# Antibody swaps against translation initiation factor IF-3

The target is cyanobacterial translation initiation factor IF-3, a protein that helps the ribosome start protein synthesis.

Target sequence: MLLIDQQNTNRGLIDTREALQLAEMAGLDLVVVSENKDAPVAKILDYGKYQYQQKKRQSQSARPTLKEVKLRPNIGESDYSLRIHRATEWLSKGDSVKFQVRLRGREHQHRNRAMELLDRIVLDLGKAGKVQSFDRQALIVQMVPA

The site is a mostly helical surface that mixes charged and hydrophobic side chains. The binder is an antibody Fv.

Starting design: VH: QVQLQESGPGLVKPSETLSLTCTVSGFSISGQIWHWVRQAPGKGLEWLGVITGFGRSNYNTPFTSRLTISVDTSKNQFSLKLSSVTAADTAVYYCARLWSTDNDHWGQGTLVTVSS VL: EIVLTQSPDFQSVTPKEKVTITCRASQSVGNDLHWYQQKPDQSPKLLIKHISTLQSGIPSRFSGSGSGTDFTLTINSLEAEDAATYYCQQKSLATATFGQGTKLEIK

Here is the predicted structure of the unmutated complex.
Amino acid sequence: MLLIDQQNTNRGLIDTREALQLAEMAGLDLVVVSENKDAPVAKILDYGKYQYQQKKRQSQSARPTLKEVKLRPNIGESDYSLRIHRATEWLSKGDSVKFQVRLRGREHQHRNRAMELLDRIVLDLGKAGKVQSFDRQALIVQMVPA
Amino acid sequence: QVQLQESGPGLVKPSETLSLTCTVSGFSISGQIWHWVRQAPGKGLEWLGVITGFGRSNYNTPFTSRLTISVDTSKNQFSLKLSSVTAADTAVYYCARLWSTDNDHWGQGTLVTVSS
Amino acid sequence: EIVLTQSPDFQSVTPKEKVTITCRASQSVGNDLHWYQQKPDQSPKLLIKHISTLQSGIPSRFSGSGSGTDFTLTINSLEAEDAATYYCQQKSLATATFGQGTKLEIK
Repeated sequence: MLLIDQQNTNRGLIDTREALQLAEMAGLDLVVVSENKDAPVAKILDYGKYQYQQKKRQSQSARPTLKEVKLRPNIGESDYSLRIHRATEWLSKGDSVKFQVRLRGREHQHRNRAMELLDRIVLDLGKAGKVQSFDRQALIVQMVPA
Repeated sequence: QVQLQESGPGLVKPSETLSLTCTVSGFSISGQIWHWVRQAPGKGLEWLGVITGFGRSNYNTPFTSRLTISVDTSKNQFSLKLSSVTAADTAVYYCARLWSTDNDHWGQGTLVTVSS
Repeated sequence: EIVLTQSPDFQSVTPKEKVTITCRASQSVGNDLHWYQQKPDQSPKLLIKHISTLQSGIPSRFSGSGSGTDFTLTINSLEAEDAATYYCQQKSLATATFGQGTKLEIK
């Protein structure tokens, strides 16, 4: 990917993992800002500030939405697959997706299974999206377009 | 009952590709997250990577250039290929299902020796 | 990258004594710290999830504690069958890391 660092310096083409390490060292986020066919352009910046600036620009055009998906830890495979495919499409269109695993009654004993389901969701959506936030106590993961 | 079993050649020549398969029985592979872990003789456990039933994988950083994990849902198997091996890759290789509604599930492990 | 450092690497202990094994993480890991036991020629066995949750079938003499970057596995009255190597593990979304291990032997 083509990387522009937190000091607005063009670092050229760099491996995605090195770019992520640079963002972590700076205490900031790695954000893709341009979708070039040859290589994506990414910046190291404060995602909240970037998001605010994008919303201001996009208020003159289409607005992304937040899609919410509620799951139970014992979700069936076909239902899971359907939700992953729908979430992939939403992320591809610029929407964000929030996944919440709900524990009910006896399902509270299956907190570990809920955590594994969230891990699986993040992995399965890794091409279309990236994690914006993870609330381990509430069992919520929010994903934004990659 | 879930069972995992590693299979593949026990001897691999340096610079070649180490290839292992984990066969899962008693459970469908498509709904879970599957891991590879190895342990060199006399050494500790080393996590290699993970794959989902959709084929999405993540690898431990030192292995990203040499490691490929794949899944074959029709055979209920997932596999590991490690290219350009050296003697440092001699280890017992485990496949595992971590974090289920019951305890972990591990294969019994298979020793792969890298030697001329 | 998270590095887990265990102490000690090796300990020779007398039965019925209290044993303490520590695990230090290079950065905060929240509740994502777990403990495994491995006996010779066996696969690892999960003892404790999320710092202190004892797994089914594990004797109550095992306990875990800690927070942030510093964690402890305790065996309150060592039995001969507890001779094994012990690993801490950090596992979060799509990643895992093991400590280097602590080998316990019986005197």

Binder residues carry H: for the heavy chain or L: for the light chain, and target residues have no prefix. Numbering is sequential along each chain. All structures and binding effects here come from computation, not from experiments.

## H:Gly31Tyr and H:Arg56Trp

Q: The backbone of H:Gly31 hydrogen-bonds to Arg120, and H:Arg56 rests against Leu123 and Asp124. Do H:Gly31Tyr and H:Arg56Trp bring stronger binding than the starting design's?

A: No, predicted binding weakens, so the start remains the working design. No reliable pose emerges to show which swap is responsible.

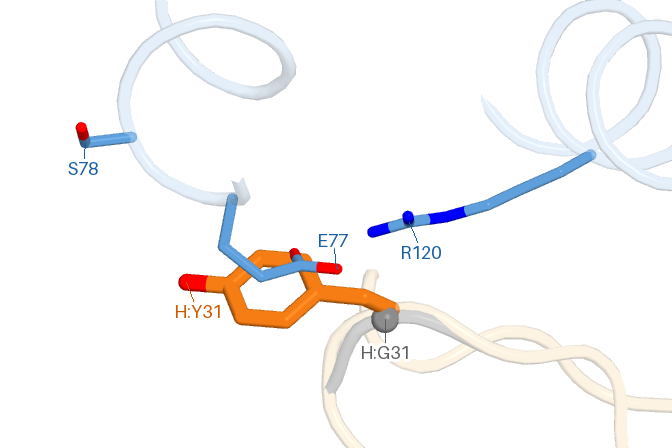
H:Gly31Tyr overlaid on the earlier pose, with the old residue gray, the new one orange, and target residues Glu77, Ser78 and Arg120 blue. Each close-up shows one of several predicted models, with close polar atoms joined by dashes; a bond that most other predictions lack is treated as absent in the text.

## H:Ile33Tyr

Q: In CDR-H1, H:Ile33 lies against Asp119, Arg120 and Leu123. Is the H:Ile33Tyr candidate a weaker or stronger partner?

A: Weaker, the prediction suggests. Its placement is uncertain, but a tyrosine ring may be too large to sit so close to the helix.

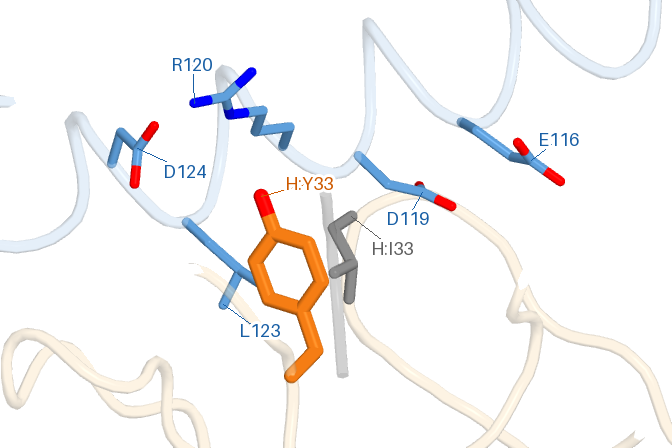
H:Ile33Tyr with Asp119, Arg120 and Leu123.

## H:Thr52Met and L:Leu93Lys

Q: H:Thr52 touches Leu123 and hydrogen-bonds to Asp124, while L:Leu93 nestles among Leu118, Asp119, Val122 and Phe134. Should H:Thr52Met with L:Leu93Lys be avoided?

A: Yes, predicted binding drops sharply. There is no dependable structure, but losing threonine's hydroxyl or putting a charge on a largely hydrophobic patch could contribute.

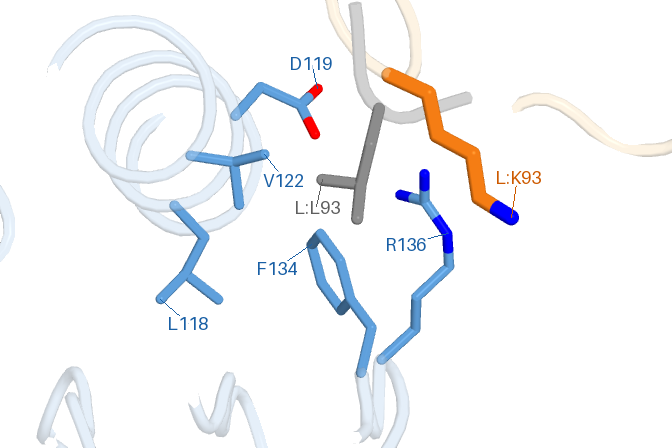
L:Leu93Lys with Leu118, Val122 and Phe134.

## H:Gly31Pro and L:Ser92Thr

Q: H:Gly31 bonds to Arg120 through its backbone, and L:Ser92 only grazes Asp119 and Arg136. Do H:Gly31Pro and L:Ser92Thr improve binding?

A: No, they make computed binding worse and leave the pose unresolved. Proline may restrict CDR-H1 unfavorably, though neither swap is tested alone.

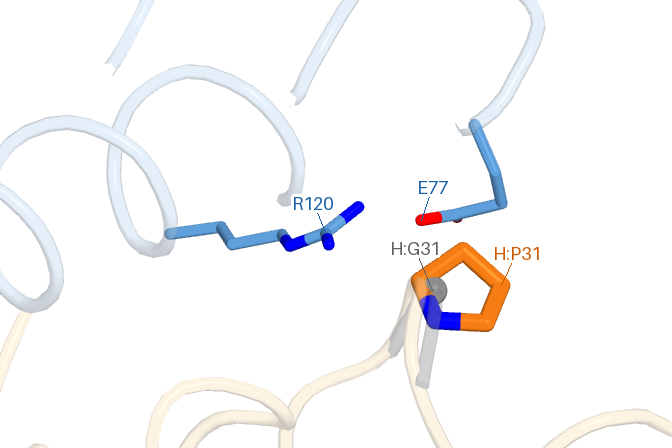
H:Gly31Pro overlaid on the earlier pose, with Glu77 and Arg120.

## H:Gly31Arg and H:Val50Gly

Q: H:Gly31 meets Arg120, and H:Val50 in CDR-H2 leans on Leu123. How is binding affected by H:Gly31Arg with H:Val50Gly?

A: Negatively, by prediction, and no clear pose results. The new arginine might repel Arg120, or the glycine might leave a gap beside Leu123.

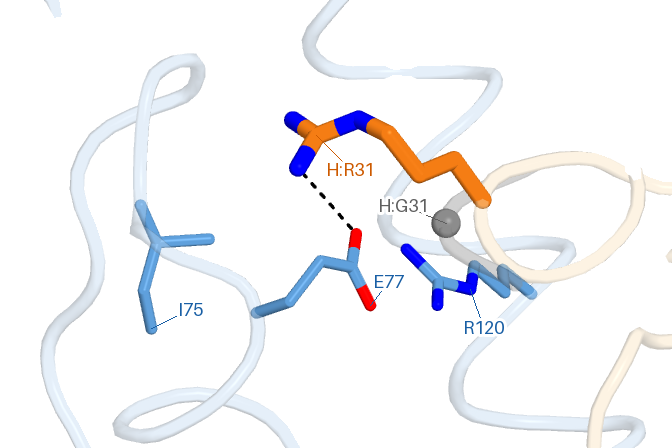
H:Gly31Arg with Ile75, Glu77 and Arg120.

## H:Ser30Tyr and H:Asn58Tyr

Q: H:Ser30 just brushes Glu77, as H:Asn58 does Leu123. Do H:Ser30Tyr and H:Asn58Tyr bring stronger binding than the working design's?

A: No, modelled binding weakens greatly. The complex cannot be placed reliably, and such faint original contacts do not explain so large a loss.

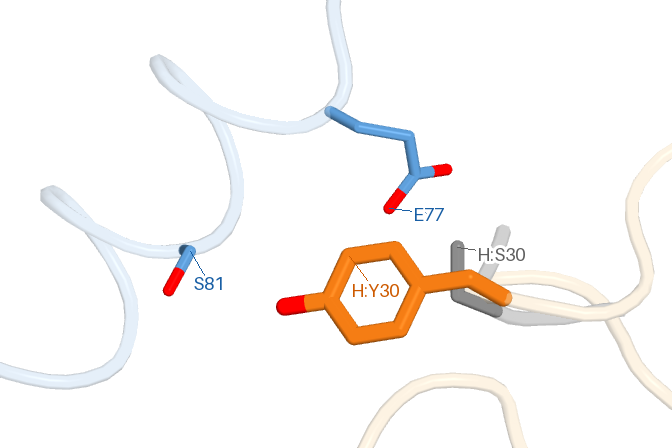
H:Ser30Tyr overlaid on the earlier pose, with Glu77 and Ser81.

## H:Trp99Asn and L:Ala94Leu

Q: H:Trp99 in CDR-H3 presses on Asn112, and L:Ala94 in CDR-L3 on Leu123. Do H:Trp99Asn and L:Ala94Leu make a weaker or stronger partner?

A: Weaker, it appears from the computation. The geometry is uncertain, but a lost aromatic surface and crowding at Leu123 are both plausible causes.

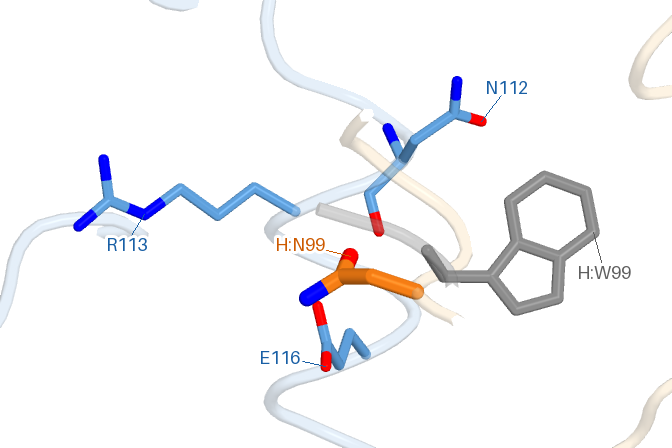
H:Trp99Asn overlaid on the earlier pose, with Asn112, Arg113 and Glu116.

## H:Gln32Lys and H:Phe54Leu

Q: H:Gln32 hardly reaches Glu116 and Arg120, while H:Phe54 sits against Tyr80, Ser81 and Asp124. Should H:Gln32Lys with H:Phe54Leu be avoided?

A: No, the pair greatly boosts predicted binding, and both swaps enter the working design. H:Lys32 settles against Glu116, and H:Leu54 keeps contact with Tyr80 and Asp124. Glu116 also gains a salt bridge with H:Arg97 and a backbone hydrogen bond from H:Ile33, while L:Ala94 makes a backbone hydrogen bond to Asp119. A positive charge probably suits this acidic stretch, and the smaller leucine may allow closer seating, but their shares cannot be separated.

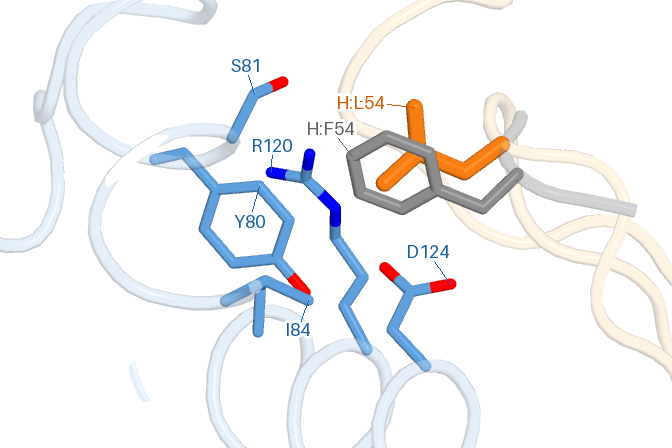
H:Phe54Leu with Tyr80, Ser81, Ile84 and Asp124.

## L:Asp32Tyr and L:Lys91Phe

Q: Salt bridges join L:Asp32 to Arg136 and L:Lys91 to Asp119. Do L:Asp32Tyr and L:Lys91Phe improve binding?

A: No, expected binding is worse. The rings touch the same partners, but the pose shifts and L:Lys49 loses its hydrogen bond to Asn112. Aromatic packing seems a poor substitute for charge pairing here.

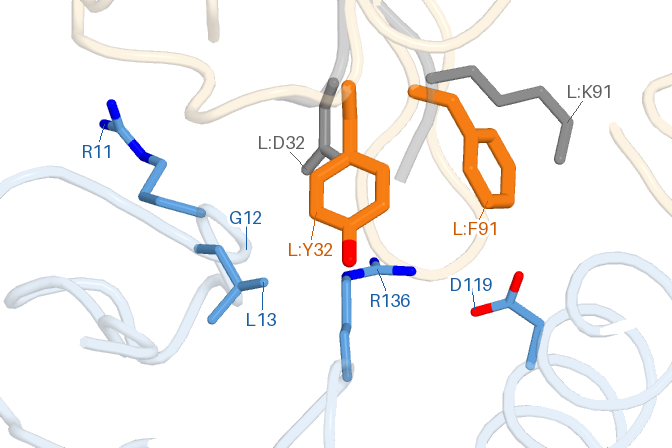
L:Asp32Tyr and L:Lys91Phe with Asp119 and Arg136, the old binder overlaid on the new pose.

## H:Gly31Tyr and H:Asp102Leu

Q: H:Gly31 still bonds to Arg120, whereas H:Asp102 in CDR-H3 has no lasting contact with the target. How is binding affected by H:Gly31Tyr with H:Asp102Leu?

A: Very negatively in the model, with no trustworthy pose. Replacing H:Gly31 again accompanies a loss, which suggests glycine suits this loop, although H:Asp102 could matter for the shape of its own.

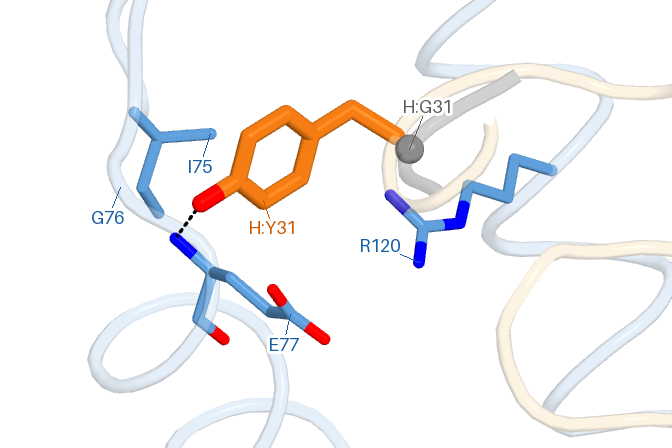
H:Gly31Tyr with Ile75, Gly76, Glu77 and Arg120.

## L:Lys49His and L:Leu93Lys

Q: Framework residue L:Lys49 hydrogen-bonds to Asn112, and L:Leu93 contacts Leu118, Asp119, Val122 and Phe134. Do L:Lys49His and L:Leu93Lys bring stronger binding?

A: No, predicted binding roughly matches the working design, which stays unchanged. L:His49 only skims Asn112, and L:Lys93 skims Arg136. H:Ser100 loses its backbone bond to Asn112 and L:His50 lets go of Arg136, but H:Leu54 reaches Ile84 and H:Trp99 reaches Met115, perhaps compensating. Lysine at L:93 is thus tolerable in this setting, hinting that H:Thr52Met contributes to the earlier loss.

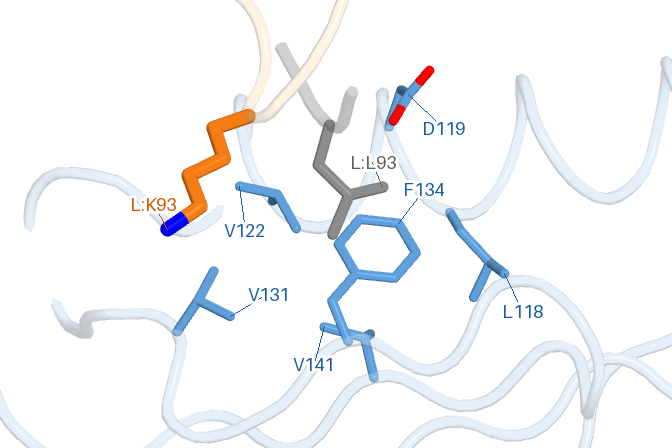
L:Leu93Lys with Leu118, Asp119, Val122 and Phe134.

## L:His50Gln and L:Ala94Pro

Q: L:His50 in CDR-L2 lies against Arg136 and hydrogen-bonds to it. L:Ala94 touches Leu123 and makes a backbone bond to Asp119. Do L:His50Gln and L:Ala94Pro make a weaker or stronger partner?

A: Stronger, according to the prediction, and both are carried forward. L:Gln50 only grazes Met115, and L:Pro94 grazes Leu123. H:Ser100 loses its bond to Asn112, and L:Leu93 its contact with Phe134. The contacts do not explain the gain. Proline might stiffen CDR-L3 usefully, but its effect is not isolated.

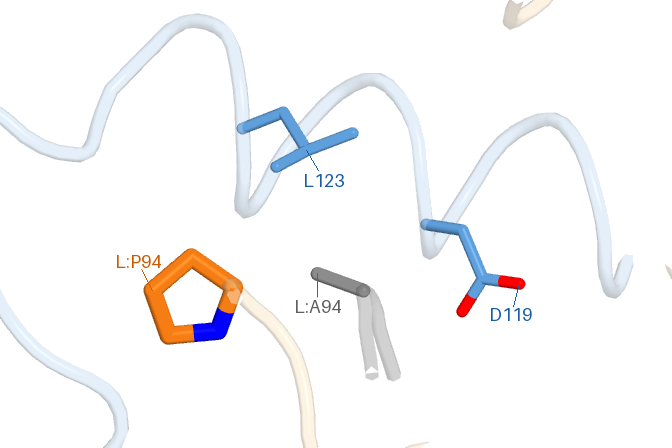
L:Ala94Pro with Asp119 and Leu123.

## H:Arg56Gly

Q: In CDR-H2, H:Arg56 now stretches along Leu123, Asp124 and Lys127. Should H:Arg56Gly be avoided?

A: No, it boosts computed binding and joins the working design. H:Gly56 makes a backbone hydrogen bond to Asp124, and H:Thr52 gains contact with Arg120, though the salt bridge from L:Asp32 to Arg136 goes. Removing the side chain probably lets the loop approach the helix, and may relieve repulsion from Lys127.

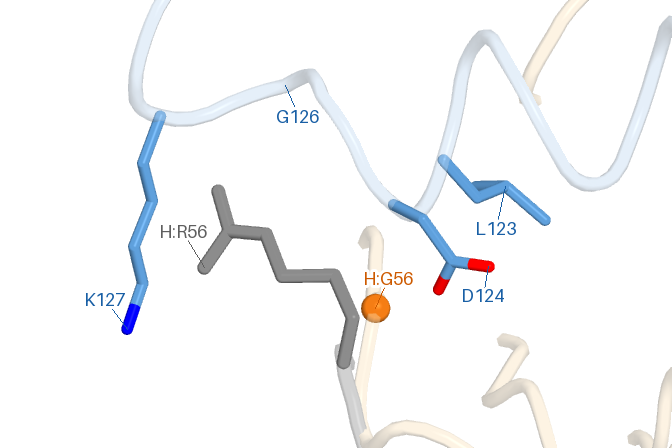
H:Arg56Gly with Leu123, Asp124 and Lys127.

## H:Leu54Tyr and H:Gly56Asp

Q: H:Leu54 rests on Tyr80, Ser81 and Asp124, and the H:Gly56 backbone bonds to Asp124. Do H:Leu54Tyr and H:Gly56Asp improve binding?

A: No, they make predicted binding far worse. H:Tyr54 keeps Tyr80 and Ser81 but loses Asp124. H:Asp56 gives up the backbone bond and puts a negative charge beside Asp124. Repulsion likely contributes, and the larger ring may too.

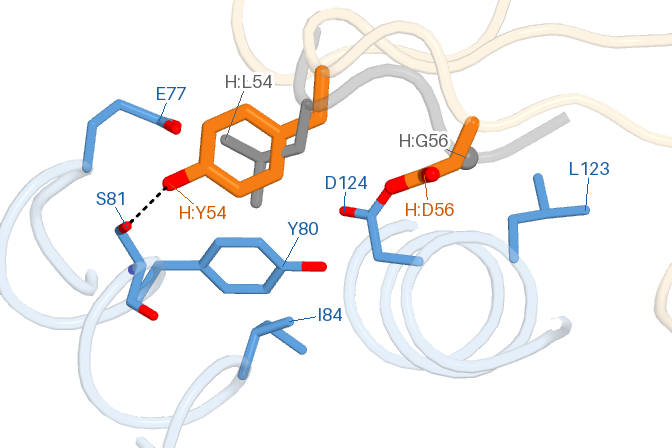
H:Leu54Tyr and H:Gly56Asp with Tyr80, Ser81 and Asp124.

## H:Gly56Gln

Q: H:Gly56 holds Asp124 through its backbone. How is binding affected by H:Gly56Gln?

A: Negatively, and by a wide margin in the prediction. Glutamine touches Asp124 without the backbone bond, and H:Thr52 loses Arg120. Since glutamine is neutral, side-chain bulk or lost backbone freedom appears sufficient to do harm here.

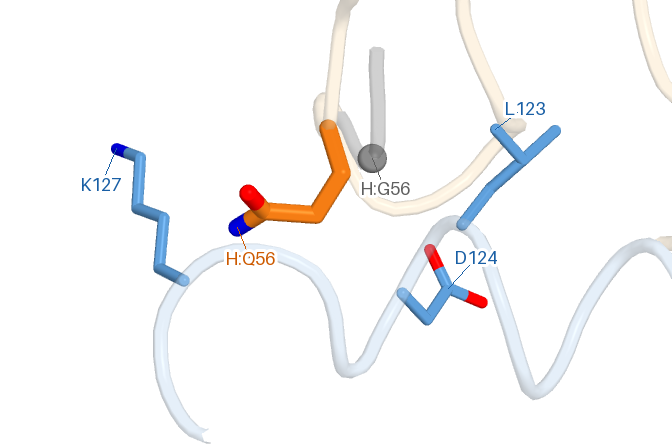
H:Gly56Gln with Leu123, Asp124 and Lys127.

## The resulting design

The best design is the H:Arg56Gly candidate, which also carries H:Gln32Lys, H:Phe54Leu, L:His50Gln and L:Ala94Pro. It is predicted to bind far better than the start, with a confidently modelled interface.

Final sequence: VH: QVQLQESGPGLVKPSETLSLTCTVSGFSISGKIWHWVRQAPGKGLEWLGVITGLGGSNYNTPFTSRLTISVDTSKNQFSLKLSSVTAADTAVYYCARLWSTDNDHWGQGTLVTVSS VL: EIVLTQSPDFQSVTPKEKVTITCRASQSVGNDLHWYQQKPDQSPKLLIKQISTLQSGIPSRFSGSGSGTDFTLTINSLEAEDAATYYCQQKSLPTATFGQGTKLEIK

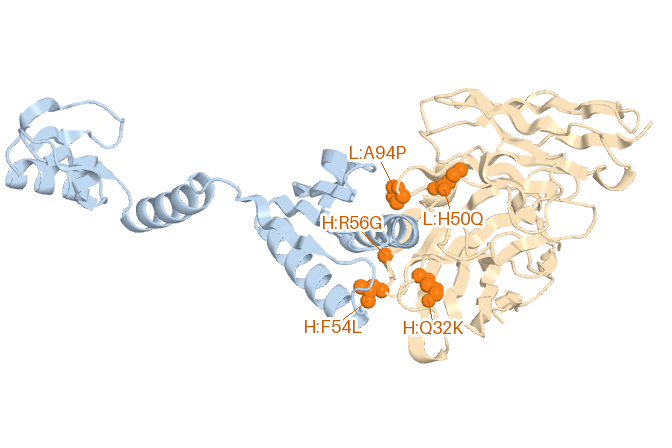
The final complex, with the target pale blue, the binder pale orange and side chains that differ from the start as orange spheres.

## What this target wants

The predictions favor a close fit along the helix from Asn112 to Asp124. Leu123 is covered by compact side chains at H:Ile33, H:Val50, H:Thr52 and L:Pro94. Asp124 takes hydrogen bonds from H:Thr52 and the H:Gly56 backbone, while Arg120 bonds to the H:Gly31 backbone. Around these, H:Leu54 meets Tyr80 and Ser81, H:Thr101 meets Asn112 and Arg113, and the more tolerant L:Leu93 touches Asp119 and, in the final model, Phe134 again.

They also favor positive charge near Glu116, where H:Arg97 forms a salt bridge. Support for H:Lys32, H:Leu54, L:Gln50 and L:Pro94 comes only from paired swaps. The clearest preferences, from single swaps, are glycine at H:56 and isoleucine over tyrosine at H:33.

With less certainty, the predictions argue against replacing H:Gly31, placing an acid beside Asp124, or trading the light chain's charged residues at L:32 and L:91 for rings. Every candidate that introduces tyrosine, tryptophan or phenylalanine is predicted to bind worse, so small side chains and backbone hydrogen bonds appear to suit this site better than added bulk.